Mutating a minibinder against a bacterial sugar O-acetyltransferase

The target is a bacterial sugar O-acetyltransferase, or possibly one domain of it.

Target sequence: MRCRCLKDLTFFKKMLTGGIIRNDEMGEAWEVVFRTQRLSPVLNASTTIDKMRERLSEIIGTKIDTSTIVFVPFYTNFGKHIELGKNVFINHACTFLDLGGIAIQNDVQIGPKVNLITENHPVDPAKRKYLDLRSILIKRMPG

The site consists mainly of strands and loops spanning target Val108 to Asn120 and Asp132 to Met141, with Thr17 nearby. The binder has 65 residues and initially lacks a reliable predicted pose.

Starting binder: MKKIKNIEIKYKDFIITIGAAIFDNLKPGETIEFEIQGAEVLAKRQEDGSIKYTPSDPDLEVKEE

The predicted pose of the binder on its target:
């Protein structure tokens, strides 16, 4: 059975460029959402930093550097559009809704209960079937 | 000093809300850069404990809540 990298799909790249996406365009992206939903309880039951990193790496789809620490609980609805650099620290109870892409560069320290949200719905009720996506990049600058 | 719970970054018609706890470990003189679809906001911790925001684009607006 071929393993398919969801980041290579044309629609997933469209999500990262930002803008309006119809819910009926989600297609295979829903499979990623449901896979993340199944993996999240396992991540959040982790009791060691190595297990937290390993299980979050599975959700993200890339290996998290060993210098980066993420405490649980950690919440995400997609996962595959999260990028974490080296020497990153993410404290408890953070929520990354990463449909539009979230990149945390090296040496960033994120406190507890930080929400990074890359999706929104138009306020017009007739357009609630639409998602408005915008990427987030966070970079720590030298002082 | 007013305790800030969120920052709201508006770029054109798009609004992103970020929890203010992201600044908890930012020392005076240090900066976090937010880039939203290529548009940058620099958020620098001041000596008095406040955050100074410097947007790179006049269409970027930052509001503390």
């Amino acid at each position: 059975m071929r393993c398919r990298c969801l980041k290579d799909l044309t629609f997933f790249k469209k999500m990262l460029t930002g803008g309006i996406i119809r819910n009926d365009e989600m297609g295979e992206a829903w499979e990623v959402v449901f896979r993340t939903q199944r993996l999240s309880p396992v991540l959040n039951a982790s009791t060691t930093i190595d297990k937290m990193r390993e299980r979050l790496s599975e959700i993200i789809g890339t290996k998290i550097d060993t210098s980066t620490i993420v405490f649980v609980p950690f919440y995400t609805n997609f996962g595959k559009h999260i990028e974490l650099g080296k020497n990153v620290f993410i404290n408890h109870a953070c929520t990354f809704l990463d449909l539009g892409g979230i990149a945390i560069q090296n040496d960033v320290q994120i406190g507890p209960k930080v929400n990074l949200i890359t999706e929104n719905h138009p306020v017009d009720p007739a357009k609630r079937k639409y998602l408005d996506l915008r990427s987030i990049l966070i970079k720590r600058m030298p002082g | 000093m007013k305790k800030i719970k969120n920052i709201e970054i508006k770029y054109k018609d798009f609004i992103i809300t970020i929890g203010a706890a992201i600044f908890d470990n930012l020392k005076p003189g240090e900066t976090i850069e937010f880039e939203i679809q290529g548009a940058e906001v620099l958020a620098k911790r001041q000596e008095d404990g406040s955050i100074k925001y410097t947007p790179s684009d006049p269409d970027l607006e930052v509001k503390e809540e």

All structures and outcomes here come from computation, not experiment. Mutations always refer to the binder.

Problem 1. How do A21H in the helix and T31M and F34R in strand 3 affect the starting design?

Solution. Computed binding goes down. Neither version docks convincingly, so contacts cannot explain the difference. The start remains the running best.

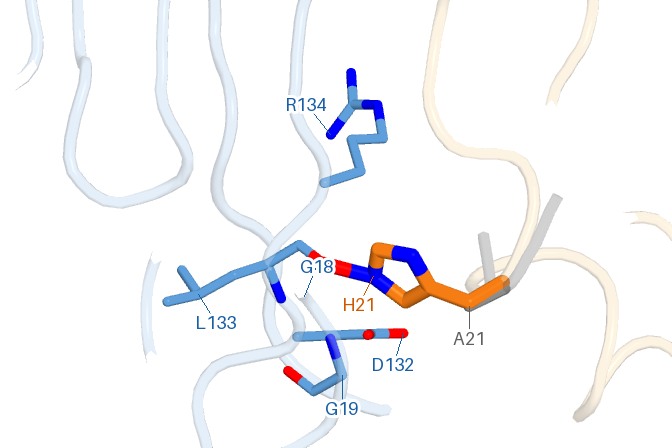
A21H near target Gly18 and Asp132 to Arg134, with the old binder overlaid on the new pose (old side chain gray, new orange, target blue). Throughout, dashed lines are the polar contacts of just the one model drawn; the discussion ignores those that don't recur across predictions.

Problem 2. What happens with I16L, T31S and P55L, in strands 2, 3 and 5?

Solution. The trio is predicted to improve binding and becomes the running best. A defined pose appears, with binder Leu16 against the hydrophobic target residues Ile117 and Ile136. Binder Ser31 rests on target Met141, and their backbones hydrogen-bond as paired strands do. Binder Leu55 makes no lasting contact, though removing proline could help its strand. No mutation can be credited alone.

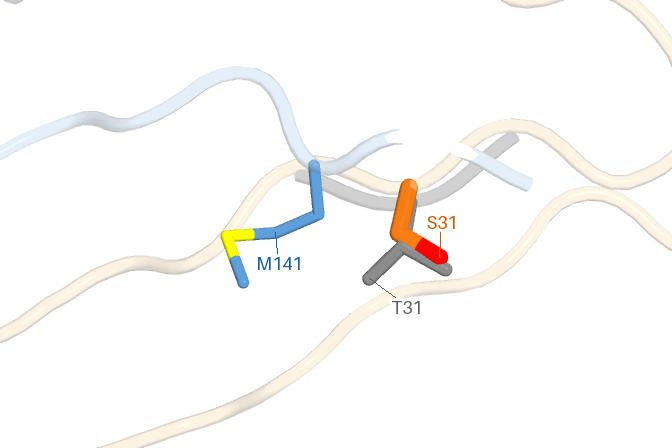
T31S beside target Met141.

Problem 3. What follows from the conservative mutations N25Q, in a loop, and E35D and I36V, in strand 3?

Solution. Computed binding is about unchanged, and they are not kept. Binder Gln25 adds hydrogen bonds to target Gln109 and Arg140, while the shorter Asp35 keeps its backbone pairing with target Leu137 but loses the salt bridge to Lys139. Binder residue 36 still touches target Arg134. Gains and losses may cancel.

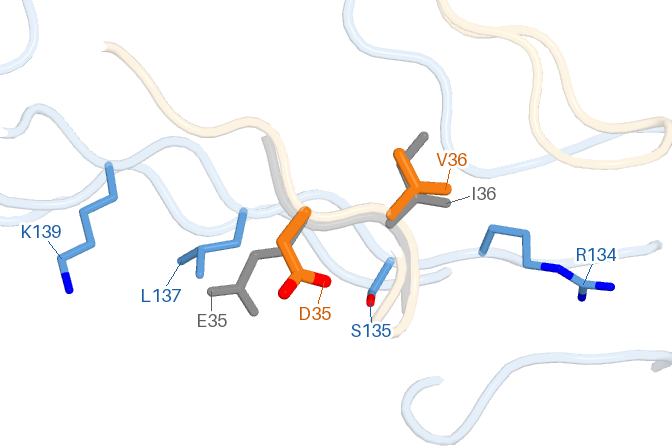
E35D and I36V with target Arg134, Ser135, Leu137 and Lys139.

Problem 4. How does the binder fare with F14E in strand 2, A21Y and N25D?

Solution. The predicted loss is large, and no dependable pose remains. Binder Phe14 had nestled among target residues 118 to 120 and 132 to 134, so exchanging its ring for a carboxylate near Glu119 and Asp132 is a plausible cause. Added bulk at binder position 21, or charge at 25 beside target Gln109, may contribute.

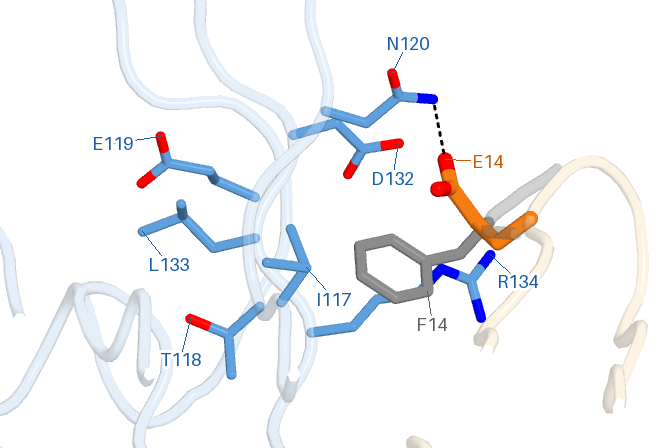
F14E among target Ile117 to Asn120 and Asp132 to Arg134.

Problem 5. What do two serines, A21S in the helix and E33S in strand 3, do?

Solution. They bring a predicted gain and are carried forward. Binder Ser21 only grazes target Gly111. Binder Ser33 retains the backbone bond to target Lys139 but gives up that residue's salt bridge and the packing on Met141. These contacts do not explain the gain, but suggest the bridge is dispensable.

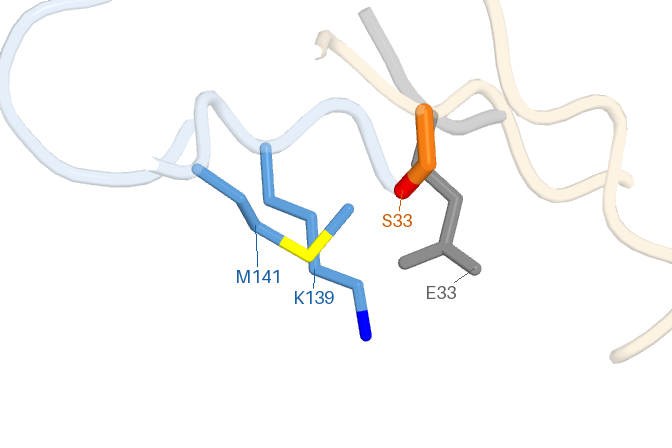
E33S beside target Lys139 and Met141.

Problem 6. What is the effect of I22V in the helix with E40Q in strand 4?

Solution. The pair is predicted to impair binding. Binder Ile22 had brushed target Val108, Gln109 and Ile138, whereas the smaller valine reaches only Gln109. Binder residue 40 loses its faint contact with target Lys139. Either small loss might matter.

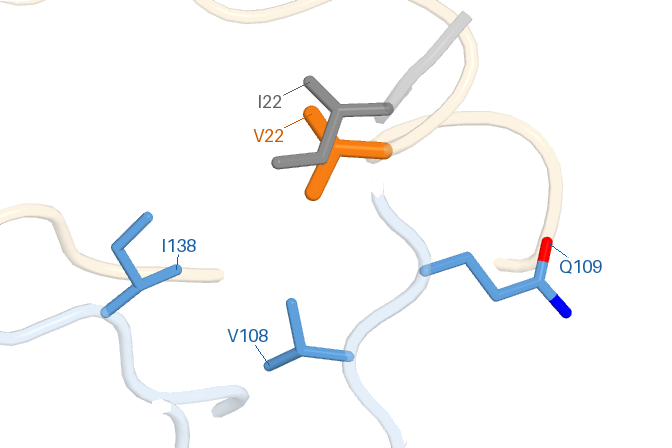
I22V near target Val108, Gln109 and Ile138.

Problem 7. How do Y11F, D13R and F14E, around the loop joining strands 1 and 2, perform?

Solution. They underperform in silico. Binder Arg13 and Glu14 form salt bridges with target Asp132 and Arg134, respectively, but the broad aromatic packing is gone and Glu14 sits near the like-charged Asp132. Binder residue 11 loses a light contact, and binder Gln37 loses hydrogen bonds to target Thr17 and Ser135. The new charge pairs apparently cannot compensate.

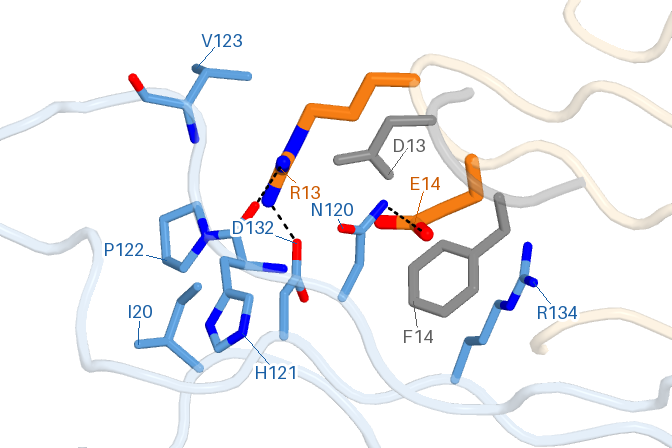
F14E and D13R near target Asn120, Asp132 and Arg134.

Problem 8. What comes of I22A, S31D and F34I together?

Solution. Computed binding falls sharply, and the pose becomes uncertain. Binder Ile22 and Phe34 had both touched target Ile138, so shrinking them may uncover a hydrophobic patch. The new charge at binder position 31, formerly against target Met141, could also be responsible.

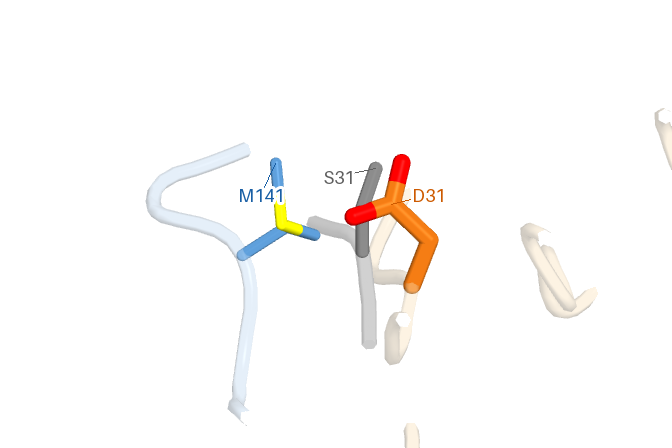
S31D with target Met141.

Problem 9. What do E8Q, G19S and S33K, in strands 1, 2 and 3, change?

Solution. They give a large predicted gain and a new running best. Binder Lys33 keeps the backbone bond to target Lys139 and restores packing on Met141, despite bringing two positive charges close. Binder Gln8 has no stable target contact, and Ser19 still just skims target Val114. The long lysine may help, or replacing glycine may steady strand 2; the trial cannot separate these.

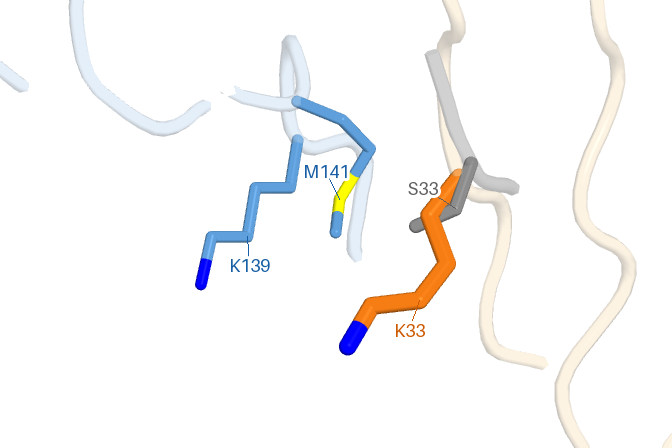
S33K beside target Lys139 and Met141.

Problem 10. How does strand 3 respond to S31A, K33E and F34Y?

Solution. The set is predicted to be very harmful. Backbone pairing survives, and binder Tyr34 still lies on target Ile138. Binder Glu33 gains a salt bridge to target Lys139 but leaves Met141, while binder Ile32 loses its packing on target Ile138. Poorer packing, or a hydroxyl in hydrophobic surroundings, may outweigh the bridge.

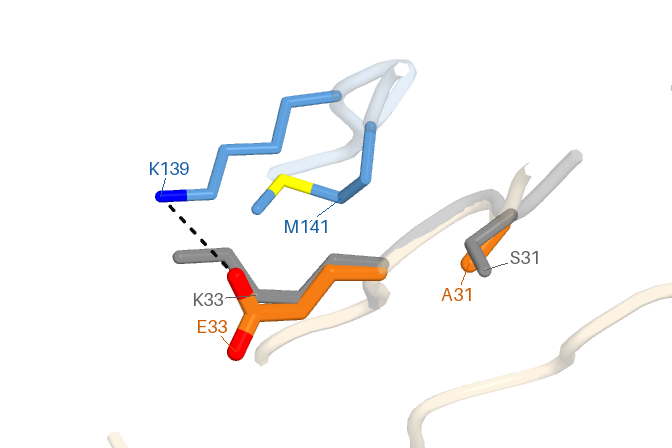
K33E and S31A beside target Lys139 and Met141.

Problem 11. What does a single proline, I32P in strand 3, do?

Solution. It is predicted to impair binding severely, leaving no trustworthy pose. Binder Ile32 had packed against target Ile138, between two residues that pair with the target backbone. Proline lacks an amide hydrogen and restricts backbone shape, so it probably distorts this strand.

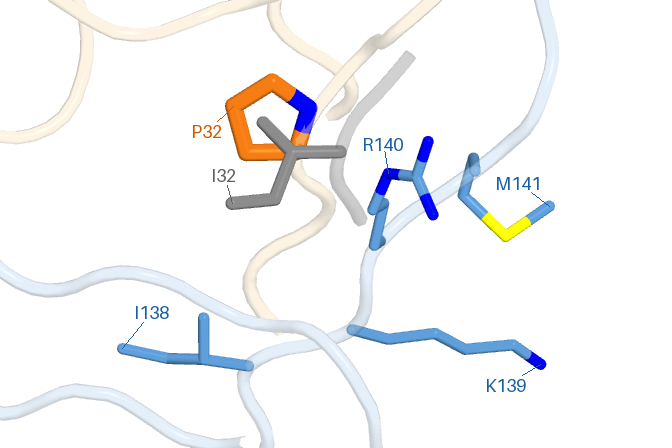
I32P with target Ile138 to Met141.

Problem 12. What does a single proline, I15P in strand 2, do?

Solution. Computed binding goes up, and the mutation is kept. Binder Ile15 had scarcely reached target Asn120, and proline makes no persistent contact. Elsewhere, binder Asp13 gains a backbone hydrogen bond to target Asn120 and binder Ile22 settles on target Val108, while packing on target Gln109, Leu116 and Thr118 is lost. The benefit seems indirect, perhaps from shaping the nearby turn.

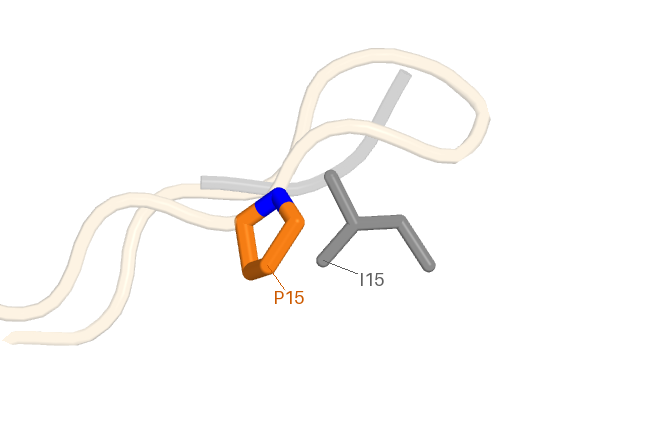
I15P, with no target residue close enough to draw.

Problem 13. What results from I22N, I32Q and, in strand 4, L42W?

Solution. A large predicted loss results, with no settled pose. Two binder isoleucines that had touched target Val108 and Ile138 become polar, and a bulky tryptophan replaces a leucine near target Met141. Lost hydrophobic contact or a disturbed fold could explain it.

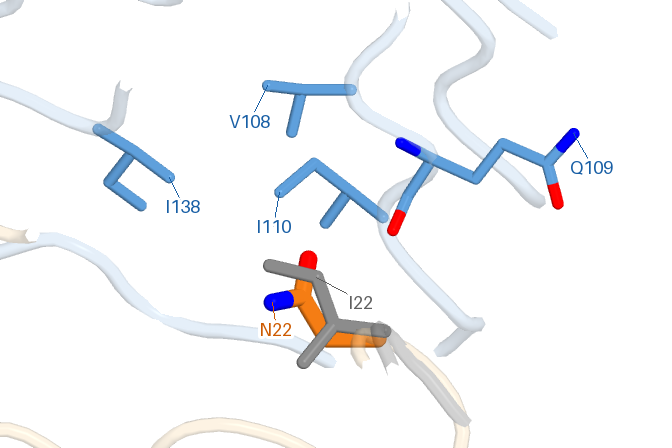
I22N overlaid on the earlier pose, near target Val108, Gln109, Ile110 and Ile138.

Problem 14. How do D13E, E30R and E35V compare with the running best?

Solution. They underperform greatly in silico. The salt bridges from binder Asp13 to target Arg134 and from binder Glu30 to target Arg140 both vanish, and new contacts with target Val123, Met141 and Gly143 apparently do not make up for them. Binder Val35 preserves the contacts with target Leu137, making it a less obvious culprit.

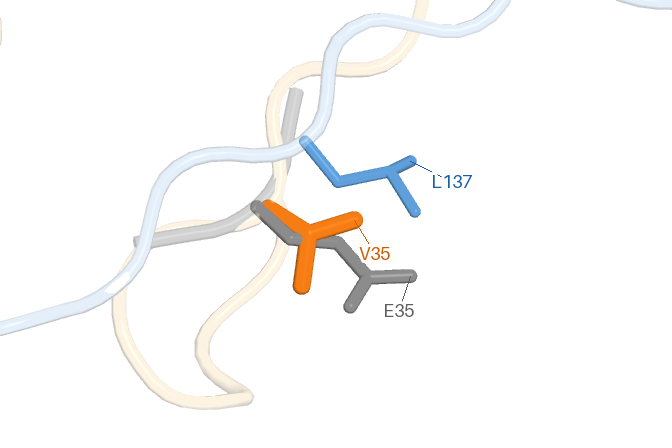
E35V beside target Leu137.

Problem 15. What about T17L in strand 2 and L26Y in a loop?

Solution. Computed binding drops steeply. Binder residue 17 still only brushes target Val114 and Asn115, and binder Tyr26 packs more fully on target Arg140. Binder Ile22 loses its packing on target Val108, but the contacts hardly explain so large a drop.

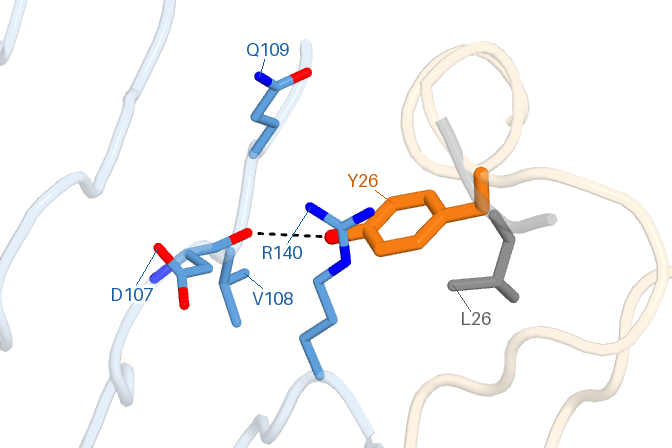
L26Y near target Asp107, Val108, Gln109 and Arg140.

Problem 16. What happens with N25L and K33E?

Solution. They are predicted to be harmful. Binder Leu25 touches target Gln109 but cannot make asparagine's side-chain hydrogen bond. Binder Glu33 keeps its backbone pairing and its contact with target Met141, although binder Ser31 no longer packs there. Either mutation may be at fault.

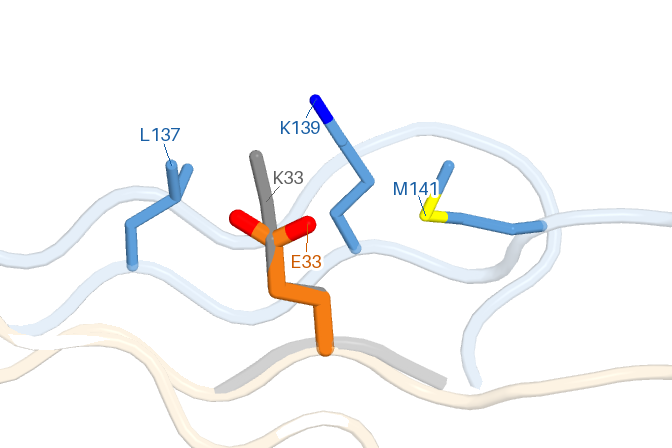
K33E near target Leu137, Lys139 and Met141.

The overall best comes from trial 12 and carries E8Q, I15P, I16L, G19S, A21S, T31S, E33K and P55L. It has a confidently modelled interface and far outperforms the start in silico.

Final binder: MKKIKNIQIKYKDFPLTISASIFDNLKPGESIKFEIQGAEVLAKRQEDGSIKYTLSDPDLEVKEE

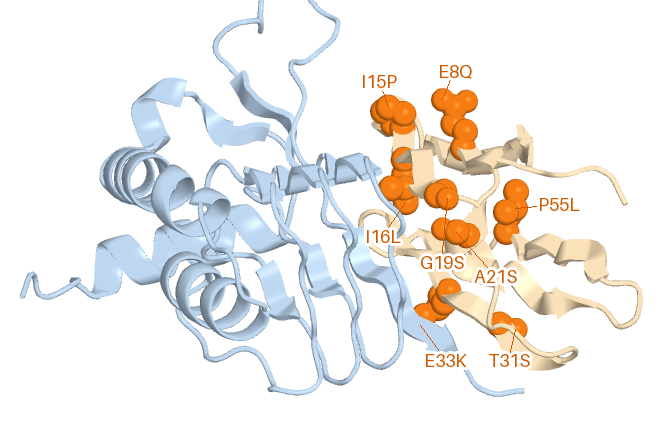
The final complex, with the target pale blue, the binder pale orange and side chains differing from the start as orange spheres.

The predictions favor a binder that pairs with the target's strand: binder residues 31, 33, 35 and 37 bond backbone to backbone with target Met141, Lys139, Leu137 and Ser135. The favored design has a small serine at 31 and a long lysine at 33. Glutamate at 33 is on the losing side of every comparison, though never tested alone.

They also favor hydrophobic side chains around this strand: binder Phe14 between target Asn120 and Arg134, and binder Leu16, Ile18, Ile22 and Phe34 on target Ile136, Val114, Val108 and Ile138, respectively. Acidic binder residues at 13 and 30 meet target Arg134 and Arg140, and an amide at 25 hydrogen-bonds to target Gln109.

The predictions argue against proline within the pairing strand, although it suits binder position 15. On the less certain evidence of combined mutations, they also disfavor glutamate at 14, smaller or polar residues at 22, replacing Phe34, reversing the charge at 30, and enlarging 17 and 26 together.